Client: My target is a PaaI family thioesterase from an unclassified Terriglobus, possibly a single domain of it, and my binder is a 72-residue minibinder.

Target: MAVLAASAQNVLTKSPGCYVCGPKNPAGLGIHFGHTAPFTAEARTIARREHEGWNGILHGGITFTLMDEAFGWCLHFEGIQAVTAKVETRFLRPVPTDSVLCVRAWVTQDRGRVVYASAEVTSGDRETVFAEATATMMRARSGVENKR

Starting binder: QLNFSEDAKEKILSALKDVEKYEGYLLGYVLSLIFAEHPDADILSVSVDKDKKEIIAILRKDGKTYRVTFRN

Structure prediction before any mutation:
């Protein structure tokens, strides 16, 4: 309980080679999130053809990965280390490859140990919602000055 | 019409050097740079003309549509 969360959080450090956000990792997704509002993270990306599942359609796992990373970032920008405990995802429309995508996540409720967040993936003009998700995030214990 | 910092222009043009090999990744990187410069704009499309070594983005900001071309 008390120690495991702090240990887990120390492995969440972002790196230039990160699979999702590393700027120089050509095998990765190359996604860079911005802190666009308090407790909110947004990114823009493209639905790459090499990530298709069904012909011409982005693999749903990639769509999920976009939202999962966004959940982490909307907390990270606030100095909160957290891990995803549960995600409920709705895939509303297939994502055509070569589409410009908007990814956004935001906190909906902070209960201390548990933080709830929502996310969505939309078209570049934000008029089509391709997917949405809700998440239960578990705040990690800080490695600095713990009181138990 | 739609201004970009010299730093962003330089990074986007540098990305064009390897676009033939890593198009999807490099376009994602370019999208990140455009978003950082104009976070309130919609990015409607981005594409590359490999023969001319140009990146063309269609943006919408404040009800206006911009065709932005990055080339040497």
């Amino acid at each position: 309980m008390a120690v495991l969360a702090a240990s887990a959080q120390n492995v969440l450090t972002k790196s230039p080679g990160c699979y999702v956000c590393g700027p120089k990792n050509p095998a990765g997704l190359g996604i860079h999130f911005g802190h666009t509002a308090p407790f909110t993270a947004e990114a823009r990306t493209i639905a790459r053809r090499e990530h298709e599942g069904w012909n011409g359609i982005l693999h749903g796992g990639i769509t999920f990965t976009l939202m999962d990373e966004a959940f982490g970032w909307c907390l990270h920008f606030e100095g909160i280390q957290a891990v995803t405990a549960k995600v409920e995802t709705r895939f509303l429309r297939p994502v055509p490859t070569d589409s410009v995508l908007c990814v956004r996540a935001w906190v909906t409720q902070d209960r201390g140990r548990v933080v709830y967040a929502s996310a969505e993936v939309t078209s570049g003009d934000r008029e089509t919602v391709f997917a949405e998700a809700t998440a239960t995030m578990m705040r990690a214990r800080s490695g600095v000055e713990n009181k138990r | 019409q739609l201004n970009f910092s010299e730093d962003a222009k330089e990074k986007i043009l540098s990305a064009l050097k390897d676009v033939e090999k890593y198009e999807g990744y490099l376009l994602g990187y370019v999208l990140s740079l455009i978003f950082a410069e104009h976070p309130d704009a919609d990015i409607l499309s981005v594409s590359v003309d490999k023969d001319k070594k140009e990146i063309i983005a269609i943006l919408r900001k404040d009800g206006k549509t911009y065709r932005v071309t990055f080339r040497n």

How does it sit?

Consultant: All structures and outcomes here are computed predictions, untested by experiment. The binder's second helix lies across the target's strands: Leu27 meets target Ile46, Leu31 covers Arg44, Thr45, Ile46 and Val100, and Phe35 rests on Thr36, Glu42, Ala43 and Arg44. From the binder's own strands, Asp42 and Arg60 form salt bridges with target loop residues Arg126 and Glu127, respectively.

Client: The first trial is Tyr25Asp, at a binder loop residue resting on target Gly30. How do you rate it?

Consultant: Most likely neutral for predicted binding, so the starting design remains the current lead. Asp25 pairs with target Arg48, but binder Ser32 loses contact with target His32. Gain and loss may cancel.

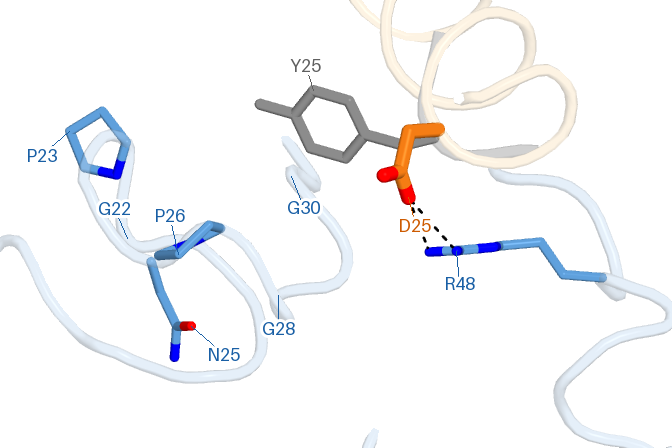
Tyr25Asp near target Gly30 and Arg48, with the old side chain gray, the new one orange and target residues blue. Each close-up shows one of several predicted models, with close polar atoms joined by dashes; the text goes by what most predictions agree on, which may be fewer bonds.

Client: Next come Tyr22Asp, Leu26Ile and Pro39Ala. Tyr22, in the first helix, and Leu26 make no steady contact, while Pro39 grazes target Arg44 and Arg126. A colleague asks whether this variant binds more poorly.

Consultant: No, it is predicted to bind more strongly, and becomes the current lead. Asp22 forms a salt bridge with target Arg48, despite the like charge of Glu50 nearby. Ile26 and Ala39 add no contacts, so the bridge is a plausible cause, though no mutation is isolated.

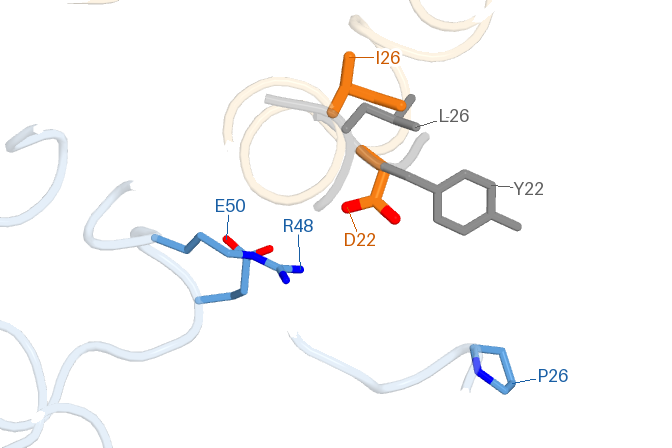
Tyr22Asp and Leu26Ile, with target Pro26, Arg48 and Glu50.

Client: Helical Ser32 now only brushes target Gly30, Ile31, His32 and Arg44. Does Ser32Glu compromise recognition?

Consultant: Yes, severely in the prediction. No reliable binding arrangement emerges, so contacts cannot explain why. Perhaps the longer, charged side chain is hard to accommodate with these particular neighbours.

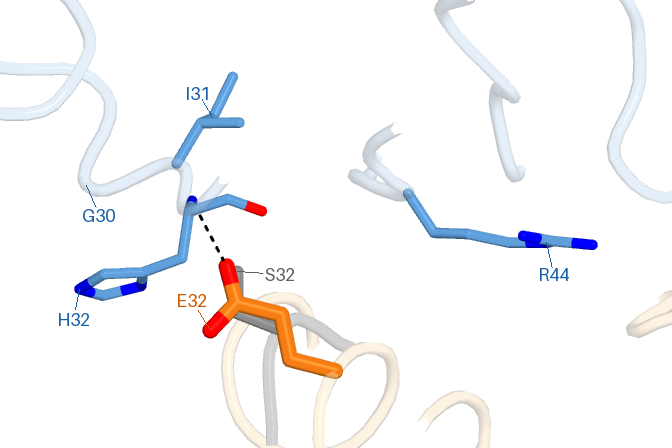
Ser32Glu beside target Gly30, Ile31, His32 and Arg44.

Client: Could Glu23Asp, Leu27Arg and Leu31Ala tighten the hold? Loop residue Glu23 has no steady partner, Leu27 touches target Ile46, and Leu31 spans Arg44 through Ile46 plus Val100.

Consultant: Yes, a tighter hold is predicted, and all three carry forward. Arg27 still leans on Ile46 while adding a salt bridge and a backbone hydrogen bond to target Asp98. Ala31 touches only Arg44, whose backbone now hydrogen-bonds with binder Ser32, and Asp23 stays unengaged. The smaller alanine may let the helix settle closer, but the credit is shared.

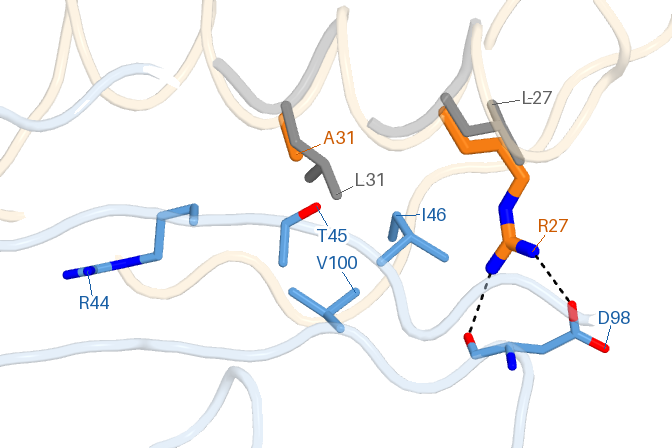
Leu31Ala and Leu27Arg against target Arg44, Ile46, Asp98 and Val100.

Client: We are choosing designs to keep. Should Arg27Leu, Ser32Gln and Arg60Glu bind worse? The original residues engage target Ile46 and Asp98, His32 and Arg44, and Glu127, respectively.

Consultant: Yes, far worse by prediction, and the binder's placement becomes uncertain. Removing both arginines forfeits two salt bridges, and Glu60 could repel target Glu127.

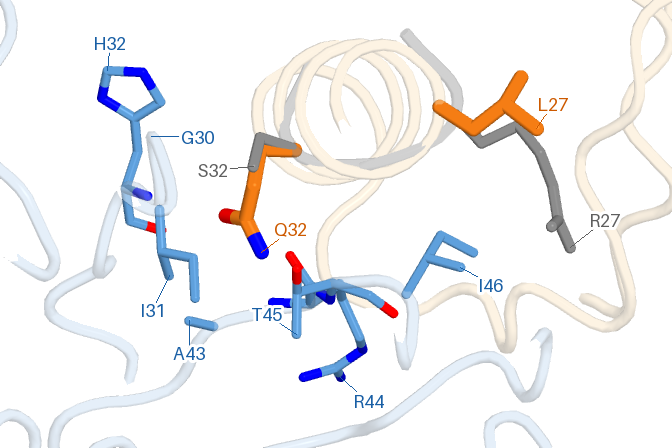
Ser32Gln and Arg27Leu overlaid on the earlier pose, near target His32, Arg44 and Ile46.

Client: Rate Tyr25Ile, Arg27Asp and Phe35Tyr. Tyr25 now lies against target Arg48, Arg27 holds Ile46 and Asp98, and Phe35 covers Thr36 and Glu42 through Arg44.

Consultant: Most likely very harmful, with no dependable complex predicted. Asp27 would face target Asp98 with a like charge, and tyrosine's hydroxyl might crowd the Phe35 site. These effects cannot be separated.

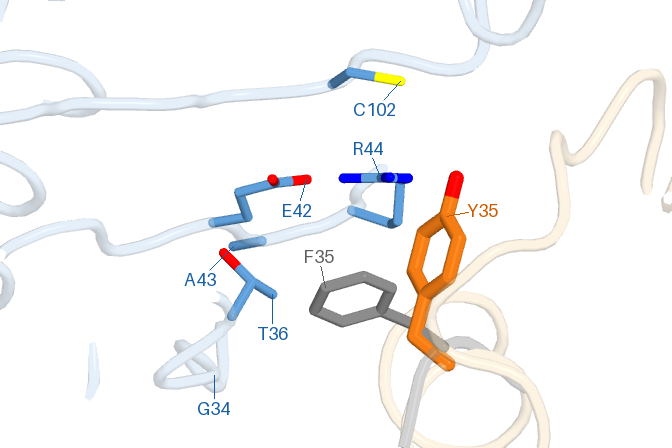
Phe35Tyr overlaid on the earlier pose, near target Thr36, Glu42 and Arg44.

Client: My colleague wonders whether Asp22Pro, Ser32Glu and Phe35His bind more poorly. Asp22 pairs with target Arg48, Ser32 meets His32 and Arg44, and Phe35 sits as before.

Consultant: Yes, much more poorly, the prediction says, and it finds no convincing fit. Ser32Glu has already fared badly alone. Losing the Arg48 bridge and putting a smaller, polar ring at position 35 could add to that.

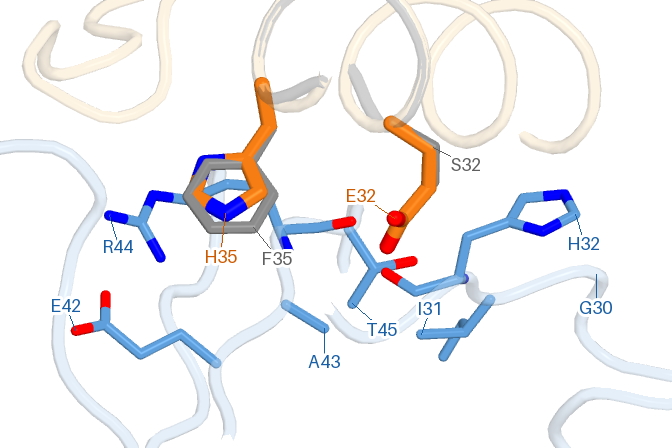
Ser32Glu and Phe35His overlaid on the earlier pose, near target His32, Glu42 and Arg44.

Client: Does Tyr25Asp compromise recognition in the current lead, where the tyrosine rests on target Arg48?

Consultant: No, predicted recognition improves, and the mutation is kept. Asp25 lies against Arg48, close to the like charge of target Glu50. Binder Asp22 moves away from both, and Arg27 loses its backbone hydrogen bond to target Asp98. These contacts don't readily explain the gain, but the contrast with the first trial shows that the surrounding sequence matters.

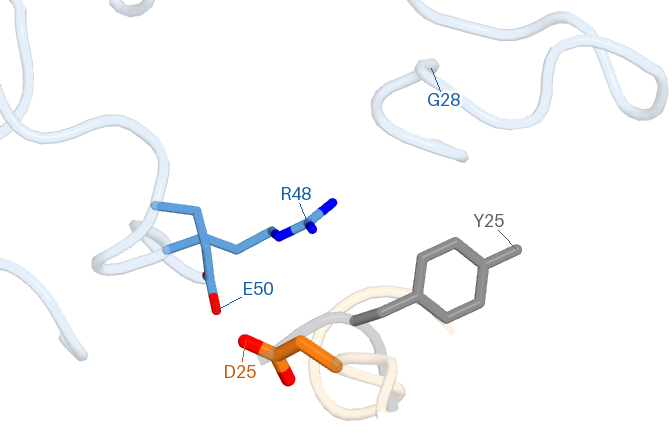
Tyr25Asp with target Gly28, Arg48 and Glu50.

Client: Could Ala31Glu, Ala41Tyr and Asp42Lys give a tighter hold? Ala31 touches target Arg44, loop residue Ala41 skims Arg126, and Asp42 contacts Asp125 and pairs with Arg126.

Consultant: No, a far looser hold is predicted, with the binder's position in doubt. Lys42 would turn attraction to Arg126 into repulsion, and either enlarged alanine could cause crowding.

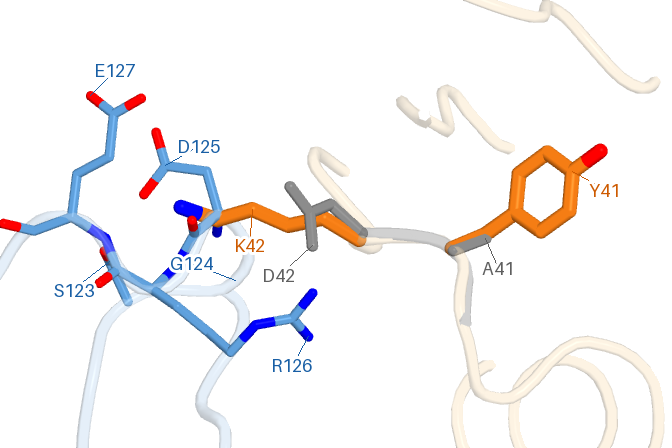
Asp42Lys and Ala41Tyr overlaid on the earlier pose, near target Asp125, Arg126 and Glu127.

Client: For our shortlist, should Arg60Met bind worse? This strand arginine pairs with target Glu127.

Consultant: Yes, it is expected to bind far worse. Met60 makes no steady contact. Methionine is long but uncharged, and as it is the only change, the lost salt bridge is the likely cause.

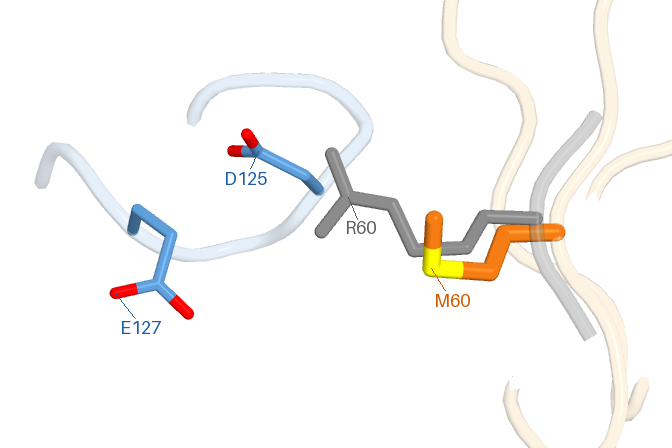
Arg60Met with target Asp125 and Glu127.

Client: How do you rate Ser32Ile, Leu44Val and Arg60Glu? Ser32 meets target His32 and Arg44, strand residue Leu44 rests on Asp125, and Arg60 holds Glu127.

Consultant: Very harmful, most likely, as no trustworthy complex is predicted. Losing Arg60 could suffice. Isoleucine also lacks serine's hydrogen-bonding hydroxyl, and valine has less reach than leucine.

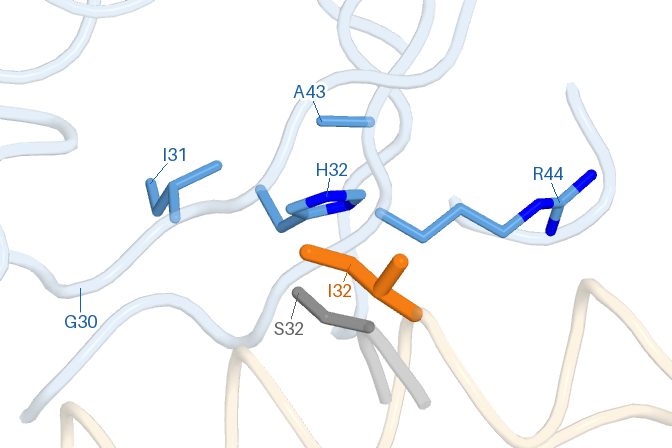
Ser32Ile near target Ile31, His32 and Arg44.

Client: My colleague asks whether Asp23Glu, Asp25Asn and Arg27Glu weaken binding. Asp23 has no steady partner, Asp25 meets target Arg48, and Arg27 engages Ile46 and Asp98.

Consultant: Yes, predicted binding is much weaker. Glu27 retains Ile46 but cannot pair with Asp98, Asn25 only grazes target Leu29 and Arg48, and Glu23 remains unengaged. Binder Ser32 also loses target His32. Poorer charge matching probably contributes.

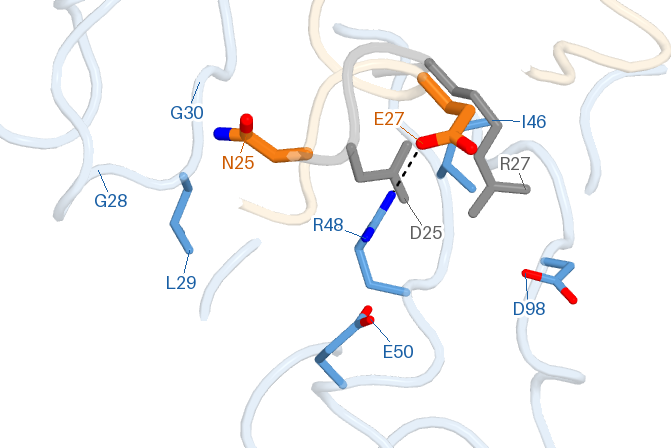
Arg27Glu and Asp25Asn with target Ile46, Arg48 and Asp98.

Client: Do Asp25Gly, Arg27Asp and Val46Ile compromise recognition? Asp25 and Arg27 have those same partners, and binder strand residue Val46 lightly touches target Ile46 and Val100.

Consultant: Yes, predicted recognition suffers badly, and no placement is credible. Acid would again face acid at target Asp98, and glycine offers Arg48 no side chain. The effect of Val46Ile itself is unknown.

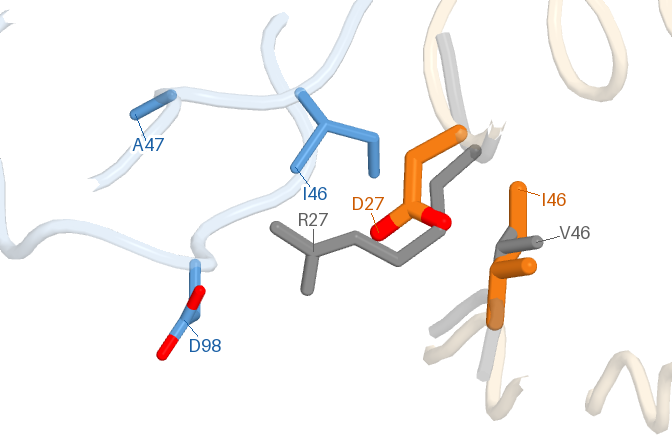
Arg27Asp and Val46Ile overlaid on the earlier pose, near target Ile46 and Asp98.

Client: Could Arg27Gln, Leu33Ile and Ala39Pro tighten the hold? Arg27 engages target Ile46 and Asp98, helical Leu33 has no steady contact, and Ala39 brushes Arg44.

Consultant: No, the modelled hold is far looser. Gln27 keeps Ile46 but loses the Asp98 bridge, and binder Asp25 is no longer near target Glu50. Positions 33 and 39 show unchanged contacts. This suggests that position 27 needs positive charge as well as packing.

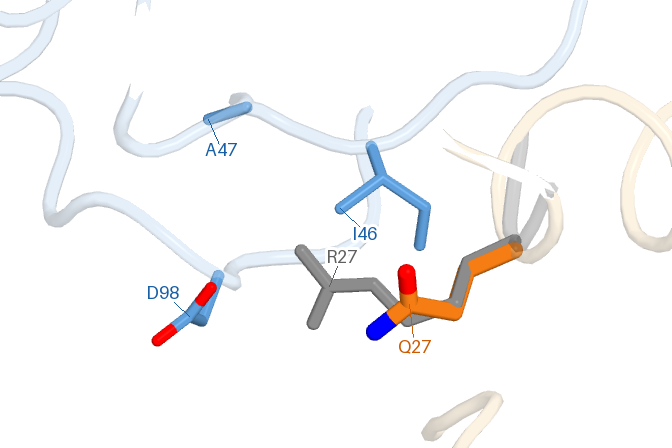
Arg27Gln with target Ile46, Ala47 and Asp98.

Client: In deciding what to keep, should we expect worse binding from Arg27His, Phe35Trp and Ala39Gly? Arg27 and Ala39 sit as before, and Phe35 rests on target Glu42 and Arg44.

Consultant: Yes, far worse in the prediction, which cannot place the binder with confidence. Histidine is shorter than arginine and mostly neutral, so probably a poor partner for target Asp98, while tryptophan may be too bulky.

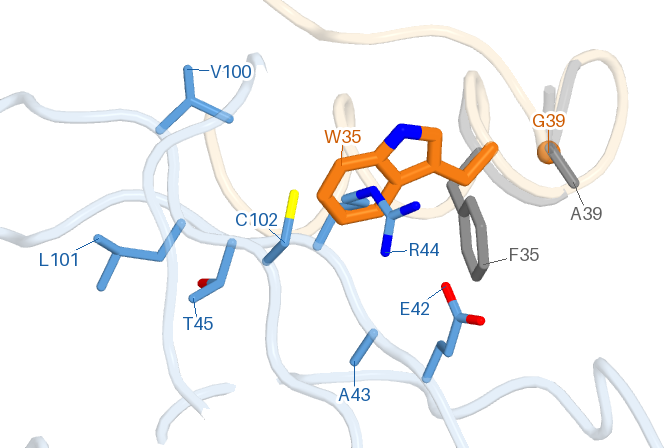
Phe35Trp and Ala39Gly overlaid on the earlier pose, near target Glu42, Arg44 and Val100.

Client: Rate Gly28Pro, Ser32Glu and Ile55Val. Helical Gly28 skims target Arg44 through Ile46, Ser32 touches His32 and hydrogen-bonds to Arg44's backbone, and strand residue Ile55 has no steady contact.

Consultant: Most likely beneficial to predicted binding, making this the current lead. Pro28 nestles against target Ile46 and Arg48, though binder Asp25 leaves Arg48. Glu32 lies against target Ile31 and His32, hydrogen-bonding to the histidine's backbone and side chain. Val55 makes no steady contact. Since Ser32Glu fared badly earlier, proline or the intervening mutations may position the helix to suit it.

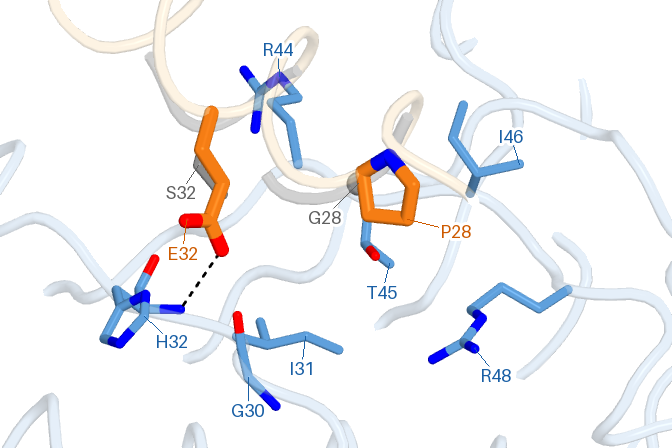
Ser32Glu and Gly28Pro with target Ile31, His32, Ile46 and Arg48.

Client: Which design is best overall?

Consultant: That last one, predicted to bind far better than the start, with a confidently modelled interface.

Final binder: QLNFSEDAKEKILSALKDVEKDDGDIRPYVAELIFAEHADADILSVSVDKDKKEVIAILRKDGKTYRVTFRN

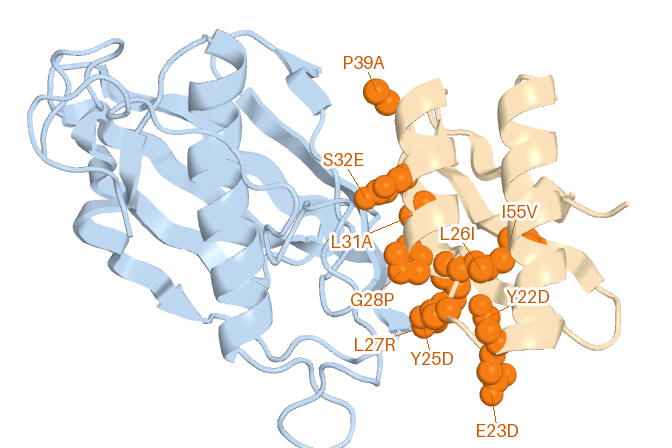
The final complex, target pale blue and binder pale orange, with side chains that differ from the start as orange spheres.

Client: What does this target want from a binder?

Consultant: The predictions favor positive charges at both ends of the interface: binder Arg60 for target Glu127, and Arg27 for Asp98 and Ile46. Only Arg60 is tested alone, but every variant replacing either fares far worse.

Between them, they favor compact Pro28 against target Ile46 and Arg48, small Ala31 against Arg44, and aromatic Phe35 over Thr36, Glu42 and Arg44. Binder Ile43 and Val46 add hydrophobic contact with target Val100 and Ile46, respectively, while Asp42 and Leu44 rest on Asp125. Position 32 suits a hydrogen-bonding side chain, with glutamate favored only in the final setting, alongside Pro28. Aspartate at 25 also depends on context.

The predictions argue against neutral or acidic residues at 27 and 60 and, more tentatively, against other rings at 35 or charge reversal at 42.